A binder for this site on a methyltransferase family protein from Chitinophaga japonensis faced a mixed chemical problem. Aromatic and aliphatic side chains lay among charged and amide groups, spread across helices, strands and loops. Greasy surface had to be covered without leaving buried polar groups short of partners.

Target sequence: MKNKQLGEQLRRPSGEAGKKVGMQMNISNELLNLWTIEQLNILDNQQVLEIGMGNGYFCNHVLTRAAGLKYYGCDLSEVMVEEAIRLNQANVDNSSASFYLAGADKLPFPDSTFDIVFSVNTIYFWEQPSQELSEIKRVLKRNGELTIAIRTKDSLTHHPFAQYGYRQYNADELNALLEENGFTSVFSLTREEPEKVFDGVNVKVKDLIMTFRPSQKTV

Starting design, a three-helix minibinder of 89 residues: MSREERLRRLREKLEEAREMLRRLINPDDRPEDYDPDEGAKDFFELIIDILDFMSDGDDDDDDDDDDDEDYLQAYFNDLFFIFFVRYLK

Folding the sequences together gives this model.
């Protein structure tokens, strides 16, 4: 398998291998996903969109944050959408969750639908971030919030797939991108994940969560 | 396949994965003609093989107290995490 094909499996998992990678990514990303969900300003009866939901494993962690929530997830991978529906069948059956085959560049939702939009470890794959951010701003309510969670640029070394359009960010770069695209920062948080030791070397990973609101400025 | 043979094969695959990951992380451990792009590809293929192996184990829930298999699975999770977080994202 060539590195280009490996990069595509990470962006859009496919086949049986894609299902297994998706499940393994839940394990690798659990801490950041749960921490991100803890930071969402969720209130009763809100509508929440997760962009790049993967196999939807964390859907129920969102739904249990408050009463009467409706969760919407989207992903570019047909396999992930199918898996998300399967894993969340009860929530789909009672209409508290729904899943969509879509990328952030064209969201299948009306204007001003969501109180909260969030995305974990997904912004790296947006080829034209201004297009995705414009769609996110469109579907957010005026007082809605966008939360983006990433592993910071200094956590990544010698990325073999960086040449395939993956973007890396530190906090200042992410803030600048969002401000240029019609968002105002509300807060940011950083945290080191527990260290793992490999062959006597500490592997350090830094997480960043930033929350934004749509700017009221027009351009 | 017996439980003992399954564990032995899983340990072998994990040791191979550990060696591949060590070369990806530590340039000083690389053979002279090492290509990191090919090394990452080979590692990912082995990761898929391990995932297949673990899922095909006829796995039902009669493994009520198997700390050895849990340890090996936790070790695999660490190898995957290090590769995924540090070299892919």
């Amino acid at each position: 398998m060539k590195n280009k094909q490996l990069g595509e499996q990470l962006r859009r998992p496919s086949g049986e291998a894609g299902k297994k990678v998706g499940m393994q990514m839940n394990i690798s990303n659990e801490l950041l996903n749960l921490w991100t969900i803890e930071q969402l300003n969720i209130l009763d009866n809100q509508q929440v969109l997760e962009i790049g939901m993967g196999n939807g494993y964390f859907c129920n962690h969102v739904l249990t944050r408050a009463a009467g929530l409706k969760y919407y997830g989207c992903d570019l991978s047909e396999v992930m959408v199918e898996e998300a529906i399967r894993l969340n069948q009860a929530n789909v059956d009672n209409s508290s969750a729904s899943f969509y085959l879509a990328g952030a560049d064209k969201l299948p939702f009306p204007d001003s639908t969501f109180d909260i939009v969030f995305s974990v470890n997904t912004i790296y794959f947006w080829e034209q971030p201004s297009q995705e951010l414009s769609e996110i701003k469109r579907v957010l309510k005026r007082n809605g919030e966008l939360t983006i969670a990433i592993r910071t640029k200094d956590s990544l070394t010698h990325h073999p797939f960086a040449q395939y359009g993956y973007r890396q960010y530190n906090a200042d770069e992410l803030n600048a991108l969002l401000e240029e695209n019609g968002f105002t920062s509300v807060f940011s948080l950083t945290r080191e994940e527990p260290e793992k030791v490999f062959d006597g070397v500490n592997v350090k990973v830094k997480d960043l969560i930033m929350t934004f609101r749509p700017s009221q400025k027009t351009v | 396949m017996s439980r003992e043979e399954r564990l032995r094969r899983l340990r072998e695959k994990l040791e191979e994965a550990r060696e591949m990951l060590r070369r990806l992380i530590n340039p000083d451990d690389r053979p002279e003609d090492y290509d990191p792009d090919e090394g990452a590809k080979d590692f990912f293929e082995l990761i898929i093989d391990i995932l297949d192996f673990m899922s095909d184990g006829d796995d039902d829930d009669d493994d009520d107290d198997d700390d050895d298999e849990d340890y090996l699975q936790a070790y695999f999770n660490d190898l995957f995490f290090i590769f995924f977080v540090r070299y892919l994202k």

All structures and binding outcomes here were predicted from modelled interfaces, and none was measured. Each mutant was made from the current lead, initially the starting design, and compared with it. Residues belong to the binder unless identified as the target's.

## Mutant 1: D37T/F76H/F81Q/L88I

On helix 2, D37 hydrogen-bonded to target N3. On helix 3, F76 lay against target Q24, F81 against target S28, K196 and V205, and L88 against target L10 and F161.

Predicted binding was far weaker, and no reliable pose emerged. Replacing two phenylalanines with more polar residues may have removed important packing, but the four mutations could not be judged separately.

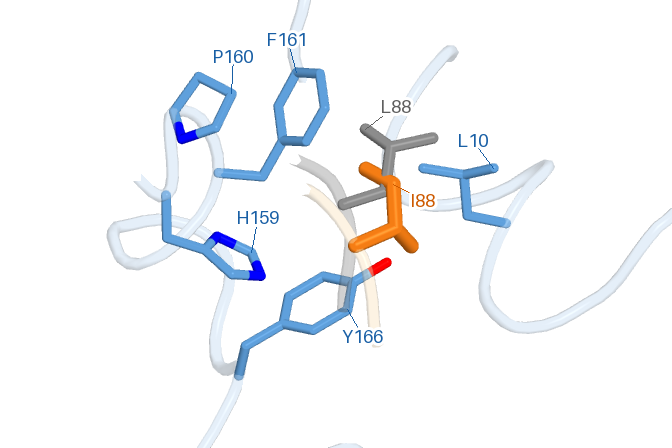
L88I near target L10, H159, P160, F161 and Y166, with the old side chain gray, the new one orange and target residues blue. These views use one predicted model apiece and draw its polar contacts as dashes; the description keeps to bonds found in a majority of the models.

## Mutant 2: L21N/F44L

L21 on helix 1 rested on target F198, while F44 on helix 2 covered target M1 and L6.

The mutant came out far behind in the prediction. N21 made no lasting contact, L44 kept only target L6, and R22 and I25 also lost their packing against target F198. A polar amide probably covered that ring poorly, and the smaller side chain at 44 may have added to the cost.

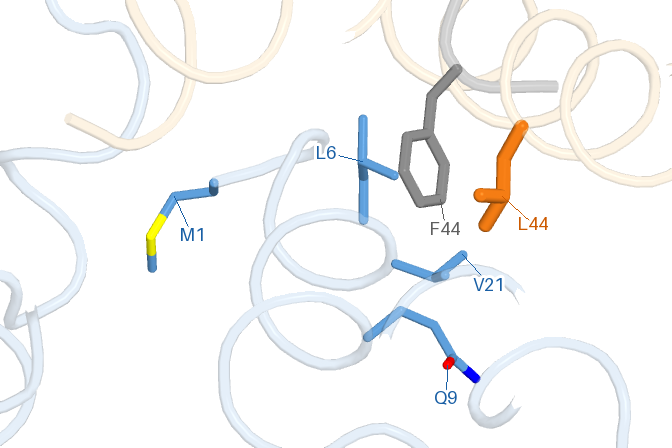
F44L with target M1, L6, Q9 and V21.

## Mutant 3: L21S/E45Y

Serine replaced L21 beside target F198. Tyrosine replaced E45, which touched target M1 and hydrogen-bonded to its backbone.

The pair was predicted to be strongly deleterious, and the binder could not be placed with confidence. This fitted a need for hydrophobic bulk at 21, although losing the glutamate's hydrogen bond was another possible cause.

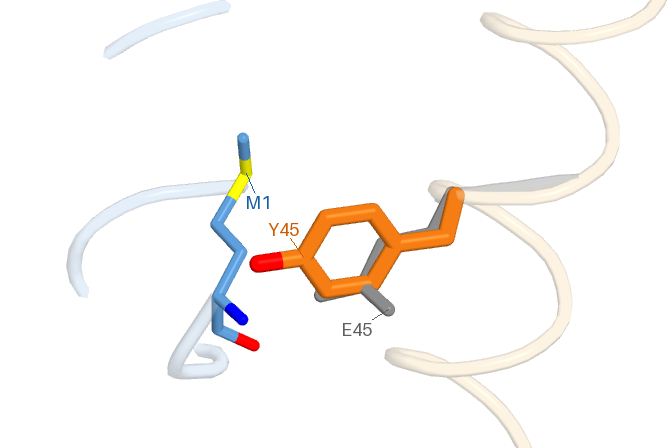
E45Y beside target M1, with the mutant laid onto the lead's pose.

## Mutant 4: S55R/Y87L/L88M/K89E

S55 hydrogen-bonded to target K20. At the binder's C-terminus, Y87 met target H158 and P160, L88 met target L10 and F161, and K89 lay along target Y124 and F125 while bonding to the backbone of target N121.

This mutant underperformed in silico. R55 and M88 only grazed the target, L87 and E89 held no steady contacts, and R86 lost its backbone bond to target T157. The tail appeared to have loosened, perhaps partly through the charge reversal at 89.

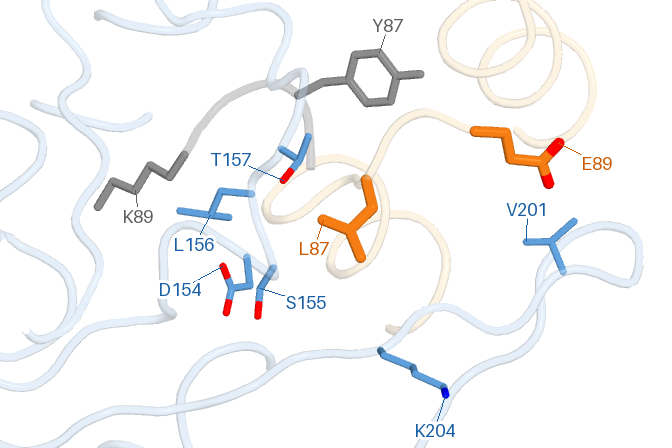
K89E and Y87L near target D154, S155, L156, T157, V201 and K204, with the old binder laid onto the new pose.

## Mutant 5: I25M/F44Y

I25 on helix 1 packed against target F198, and F44 against target M1 and L6.

The mutant was predicted to bind better and became the current lead. Y44 kept both partners, whereas binder M25 only brushed target F198. R86 gained a hydrogen bond to the backbone of target S155, and R22 lost its salt bridge to target D199. Retaining a ring at 44 probably preserved the packing there, but the contacts did not clearly explain the gain.

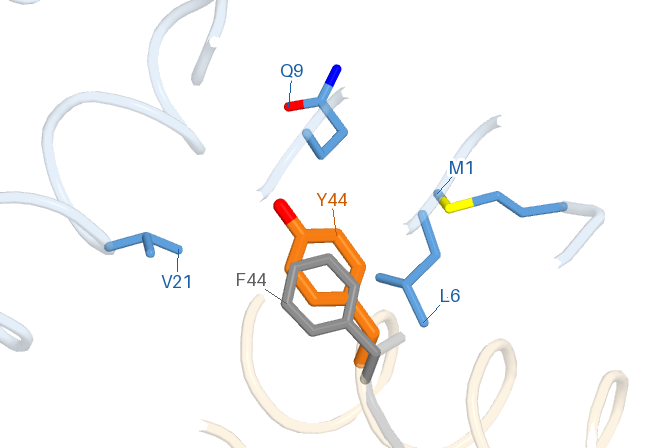
F44Y with target M1, L6, Q9 and V21.

## Mutant 6: D37Q/A40Q/S55E/F76S

D37 and S55 hydrogen-bonded to target N3 and K20, respectively. A40 sat just within reach of target N3 and L6, and F76 leaned on target Q24.

Predicted binding was much weaker, with no dependable pose to inspect. Glutamine may have crowded the space around 40, or serine may have left too little packing surface at 76.

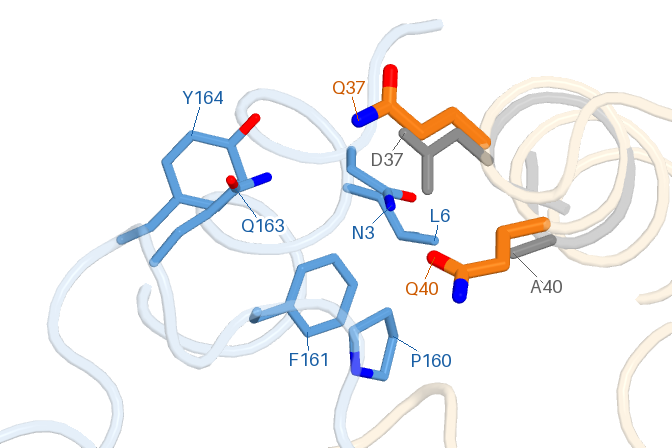
D37Q and A40Q laid onto the lead's pose, near target N3, L6, P160, F161, Q163 and Y164.

## Mutant 7: R86F/K89Q

R86 bonded to the backbone of target S155 and touched target T157 and V203. K89 lay against target Y124 and F125.

The pair was predicted to be neutral, so the lead was unchanged. F86 settled among target L156, F161 and V203, and Q89 formed hydrogen bonds with target Y124, R151 and Q168. Meanwhile, F84 lost target L10 and L88 lost target F161. The new interactions plausibly did no more than repay those given up.

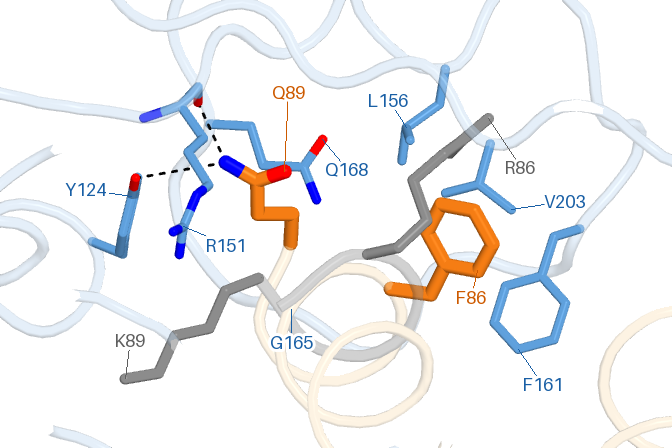
K89Q and R86F among target Y124, R151, L156, F161, G165, Q168 and V203.

## Mutant 8: L51A/D52S

On helix 2, L51 spanned target K20, V21 and Q24, and D52 formed a salt bridge with that same lysine.

The mutant was predicted to bind far worse. A51 and S52 both touched target K20, but the salt bridge and the wider packing were gone. Either loss could have mattered, since alanine lacks leucine's reach and serine carries no charge.

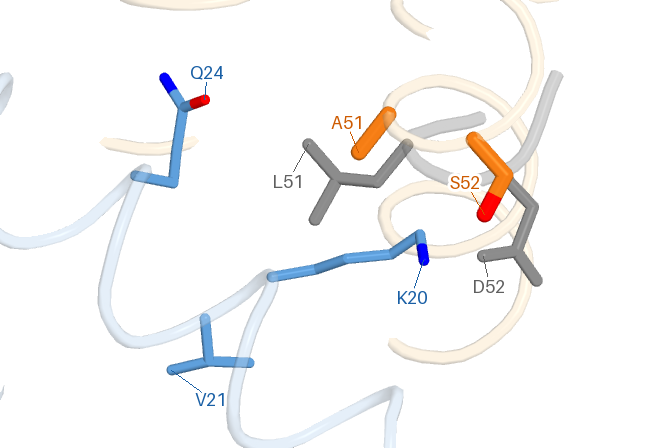
L51A and D52S facing target K20, V21 and Q24.

## Mutant 9: D37E/F76L/F81L/I82F

D37 bonded to target N3, and F76 touched target Q24. F81 contacted target S28, K196 and V205, while I82 fitted against target F198 and V203.

This combination fell far behind in the prediction and gave no trustworthy pose. Every mutation preserved charge or hydrophobic character, which suggested that size and shape mattered at one or more of these positions.

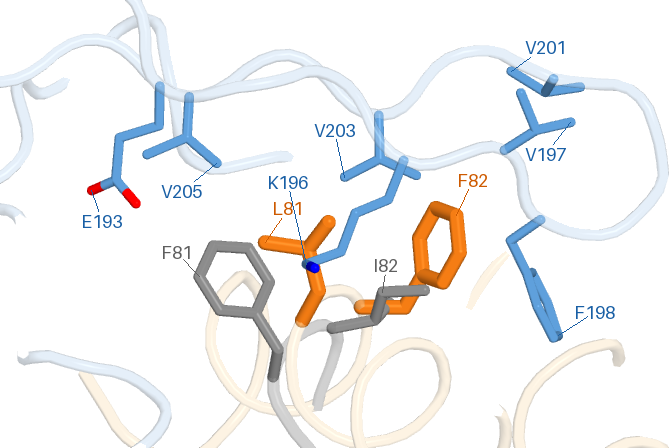
F81L and I82F laid onto the lead's pose, near target E193, K196, V197, F198, V201, V203 and V205.

## Mutant 10: I82V/L88F

I82, which touched target F198 and V203, was shortened. L88, which touched target L10, P160 and F161, was enlarged.

Predicted binding was weaker. V82 kept both partners, while F88 held target L10 but traded the others for target R11 and F125. R22 lost its packing, and R86 its bond to target S155. The larger ring may have displaced the tail, or valine may have filled its space less fully.

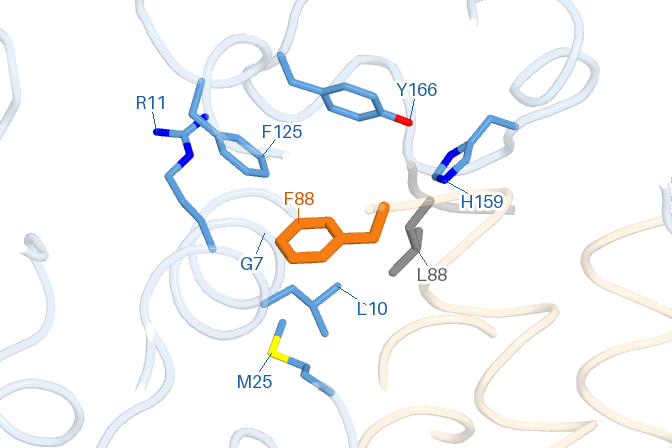
L88F among target G7, L10, R11, M25, F125, H159 and Y166.

## Mutant 11: D49E/F84Y/R86F/K89Q

D49 had no regular target partner, and F84 lay on target L10 and M25. R86 contacted target S155, T157 and V203, and K89 rested on target Y124 and F125.

The mutant outperformed the current lead in silico and replaced it, carrying all four mutations forward. In a shifted pose, Y84 packed against target M25, S28 and N29 and hydrogen-bonded to the last. F86 met target L156, F161, V203 and V205, Q89 bonded to target R151, and P36 reached target Y164.

Because R86F/K89Q alone had been neutral, the gain apparently required D49E or F84Y, possibly in concert with that pair. F84Y was the likelier contributor, as tyrosine retains a packing ring while offering a hydroxyl to a nearby amide.

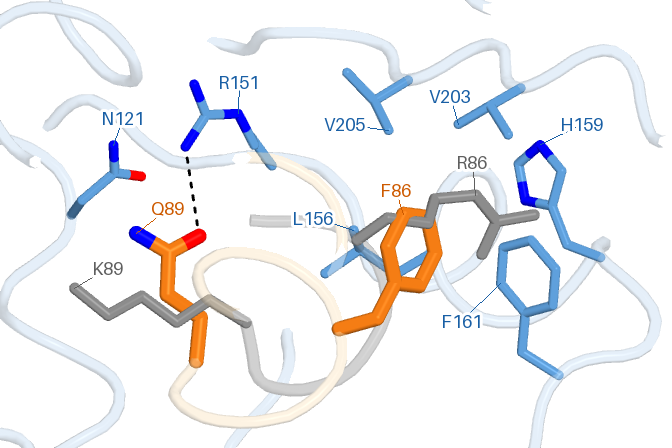
R86F and K89Q among target N121, R151, L156, H159, F161, V203 and V205.

## Mutant 12: A40I/L88M

In the new lead, A40 made no consistent target contact and L88 packed only against target L10.

Predicted binding was essentially unchanged, and neither mutation was kept. I40 reached target L6 and M88 retained target L10, but contacts from P36, F80 and Y87 were lost. Both positions seemed to tolerate these hydrophobic replacements, although opposing effects could have cancelled.

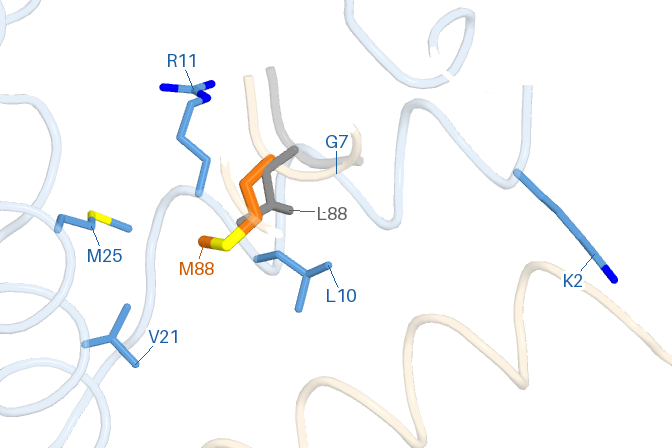
L88M with target K2, G7, L10, R11, V21 and M25.

## Mutant 13: I48V/L88M

I48 on helix 2 sat against target A17, and L88 against target L10.

The pair was predicted to be deleterious. V48 still touched target A17 and M88 added target F125 and Y166, while Y87 lost target K2 and P36 lost target Y164. Since L88M had just appeared in a neutral mutant, suspicion fell on I48V: a partner as small as alanine may need isoleucine's extra reach.

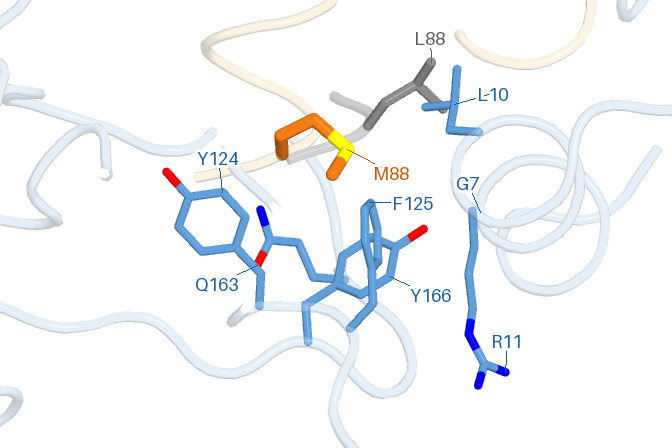
L88M with target G7, L10, R11, Y124, F125, Q163 and Y166.

## Mutant 14: L21Q/M25F

L21 covered target F198. Binder M25 now nestled among target F161, Y164 and F198, with a backbone hydrogen bond to target A162.

The mutant underperformed by a wide margin in silico. Q21 scarcely reached target F198, and F25 kept only target F161. Once again, a polar residue at 21 accompanied a large loss. A rigid ring at 25 may also have fitted the target's aromatic cluster less well than flexible methionine.

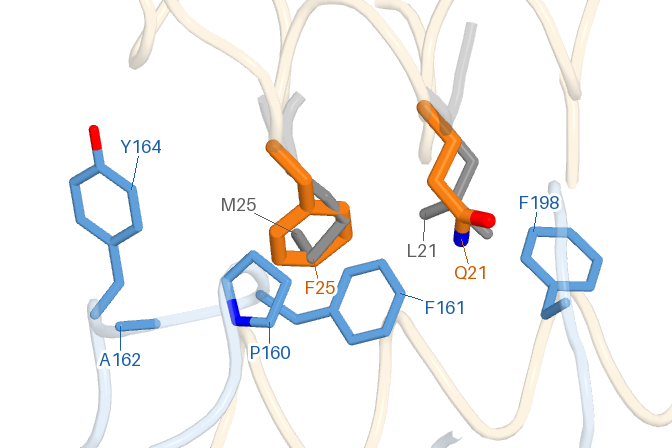
M25F and L21Q near target P160, F161, A162, Y164 and F198.

## Mutant 15: M25S/Y44W/F81M/F86M

Binder M25 lay in the target's aromatic cluster, and Y44 touched target L10 and V21. F81 spanned target S28, R151, K196 and V205, while F86 covered target L156, F161, V203 and V205.

Predicted binding was far weaker. Although W44 added target L6 and Q9, M81 kept only target S28, and S25 and M86 made merely glancing contacts. The packing lost at those positions probably outweighed anything tryptophan supplied.

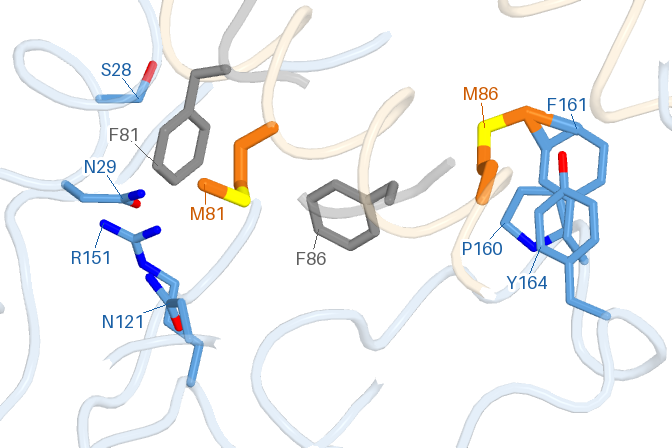
F81M and F86M near target S28, N29, N121, R151, P160, F161 and Y164.

## Mutant 16: N77Q/F83L

On helix 3, N77 hydrogen-bonded to target Q24 and rested on target I27. F83 only skimmed target L10.

The mutant was predicted to bind much worse. Q77 kept the packing but lost the hydrogen bond, L83 had no stable contact, and Y44 moved off target L10. Glutamine's extra methylene may have misplaced the amide, and F83 may have supported the binder's own fold.

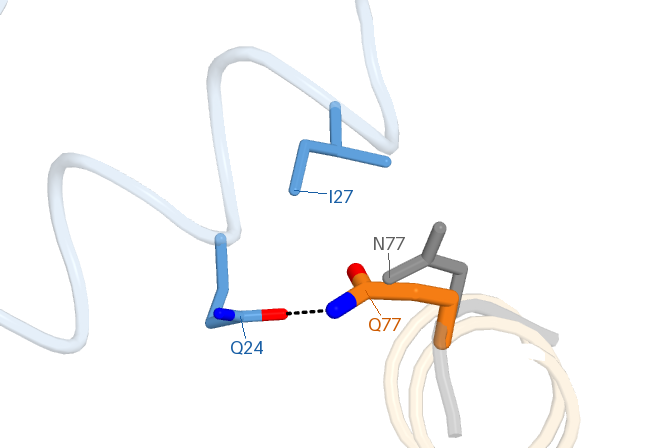
N77Q beside target Q24 and I27.

## Mutant 17: Y44S/F80L

Y44 packed against target L10 and V21, and F80 against target V21, Q24 and M25.

Removing both rings was predicted to be highly deleterious and left the pose uncertain. They had converged on one largely hydrophobic patch, which serine and leucine were probably too small to cover together.

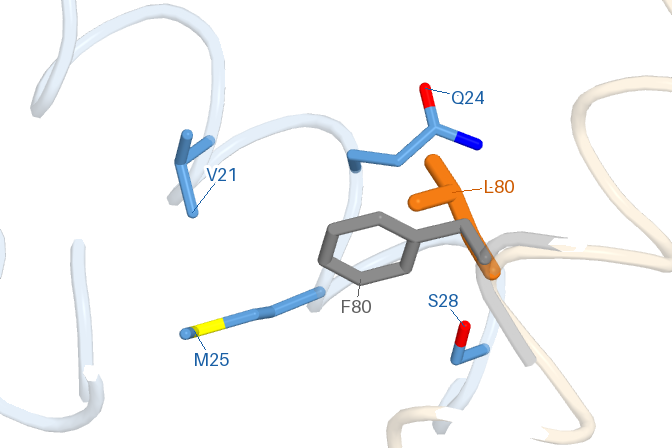
F80L laid onto the lead's pose, near target V21, Q24, M25 and S28.

## Mutant 18: L51G/F86M

L51 lay along target K20 and V21, and F86 among target L156, F161, V203 and V205.

In the prediction, this mutant came out far behind. G51 lost steady contact, and M86 touched only target L156 and P160. Glycine offers no side chain and tends to destabilize helices, while methionine again seemed a poor substitute for the ring at 86. Their individual costs remained unresolved.

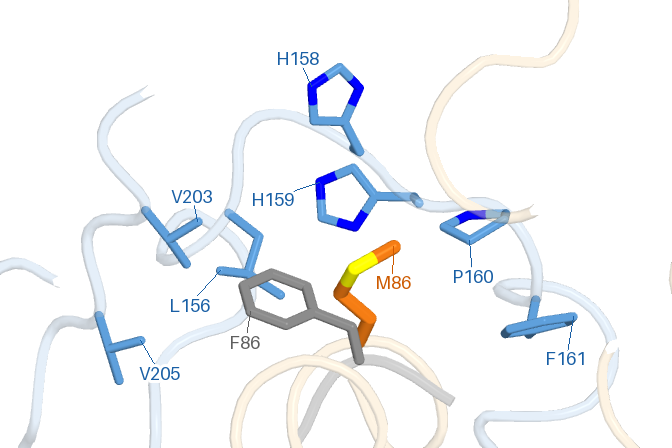
F86M among target L156, H158, H159, P160, F161, V203 and V205.

## The resulting design

The best design overall was mutant 11, carrying I25M/F44Y/D49E/F84Y/R86F/K89Q relative to the start. It was predicted to bind far better than the starting design, with a confidently modelled interface.

Final sequence: MSREERLRRLREKLEEAREMLRRLMNPDDRPEDYDPDEGAKDFYELIIEILDFMSDGDDDDDDDDDDDEDYLQAYFNDLFFIFYVFYLQ

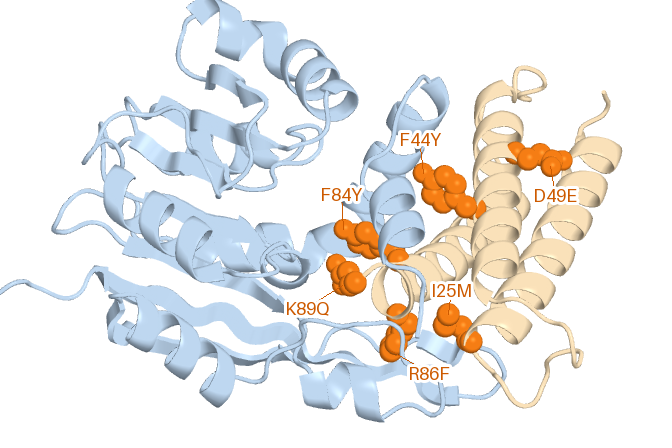
The whole final complex, with the target pale blue, the binder pale orange and side chains that differ from the start as orange spheres.

The predictions favored an aromatic-rich helix 3, with F80 on target V21, Q24 and M25, F81 reaching target R151, K196 and V205, and I82 against target F198 and V203. They also favored a combination of tyrosine at 84 bonded to target N29, phenylalanine at 86 beside target L156 and F161, and glutamine at 89 bonded to target R151.

On helix 1, the preferred residues were leucine at 21 and methionine at 25, against the target's aromatic rings. Helix 2 did best with tyrosine at 44 and full-sized aliphatic side chains at 48 and 51. Short polar residues completed the interface, with D52 and S55 engaging target K20 and N77 engaging target Q24.

Because mutations were always combined, these preferences remained inferences. Positions 40 and 88 seemed to allow some hydrophobic variation. The predictions argued against polar residues at 21, trimming 48 or 51, removing the charge at 52, lengthening 77, and giving up the rings at 44, 76, 80, 81, 83 or 86.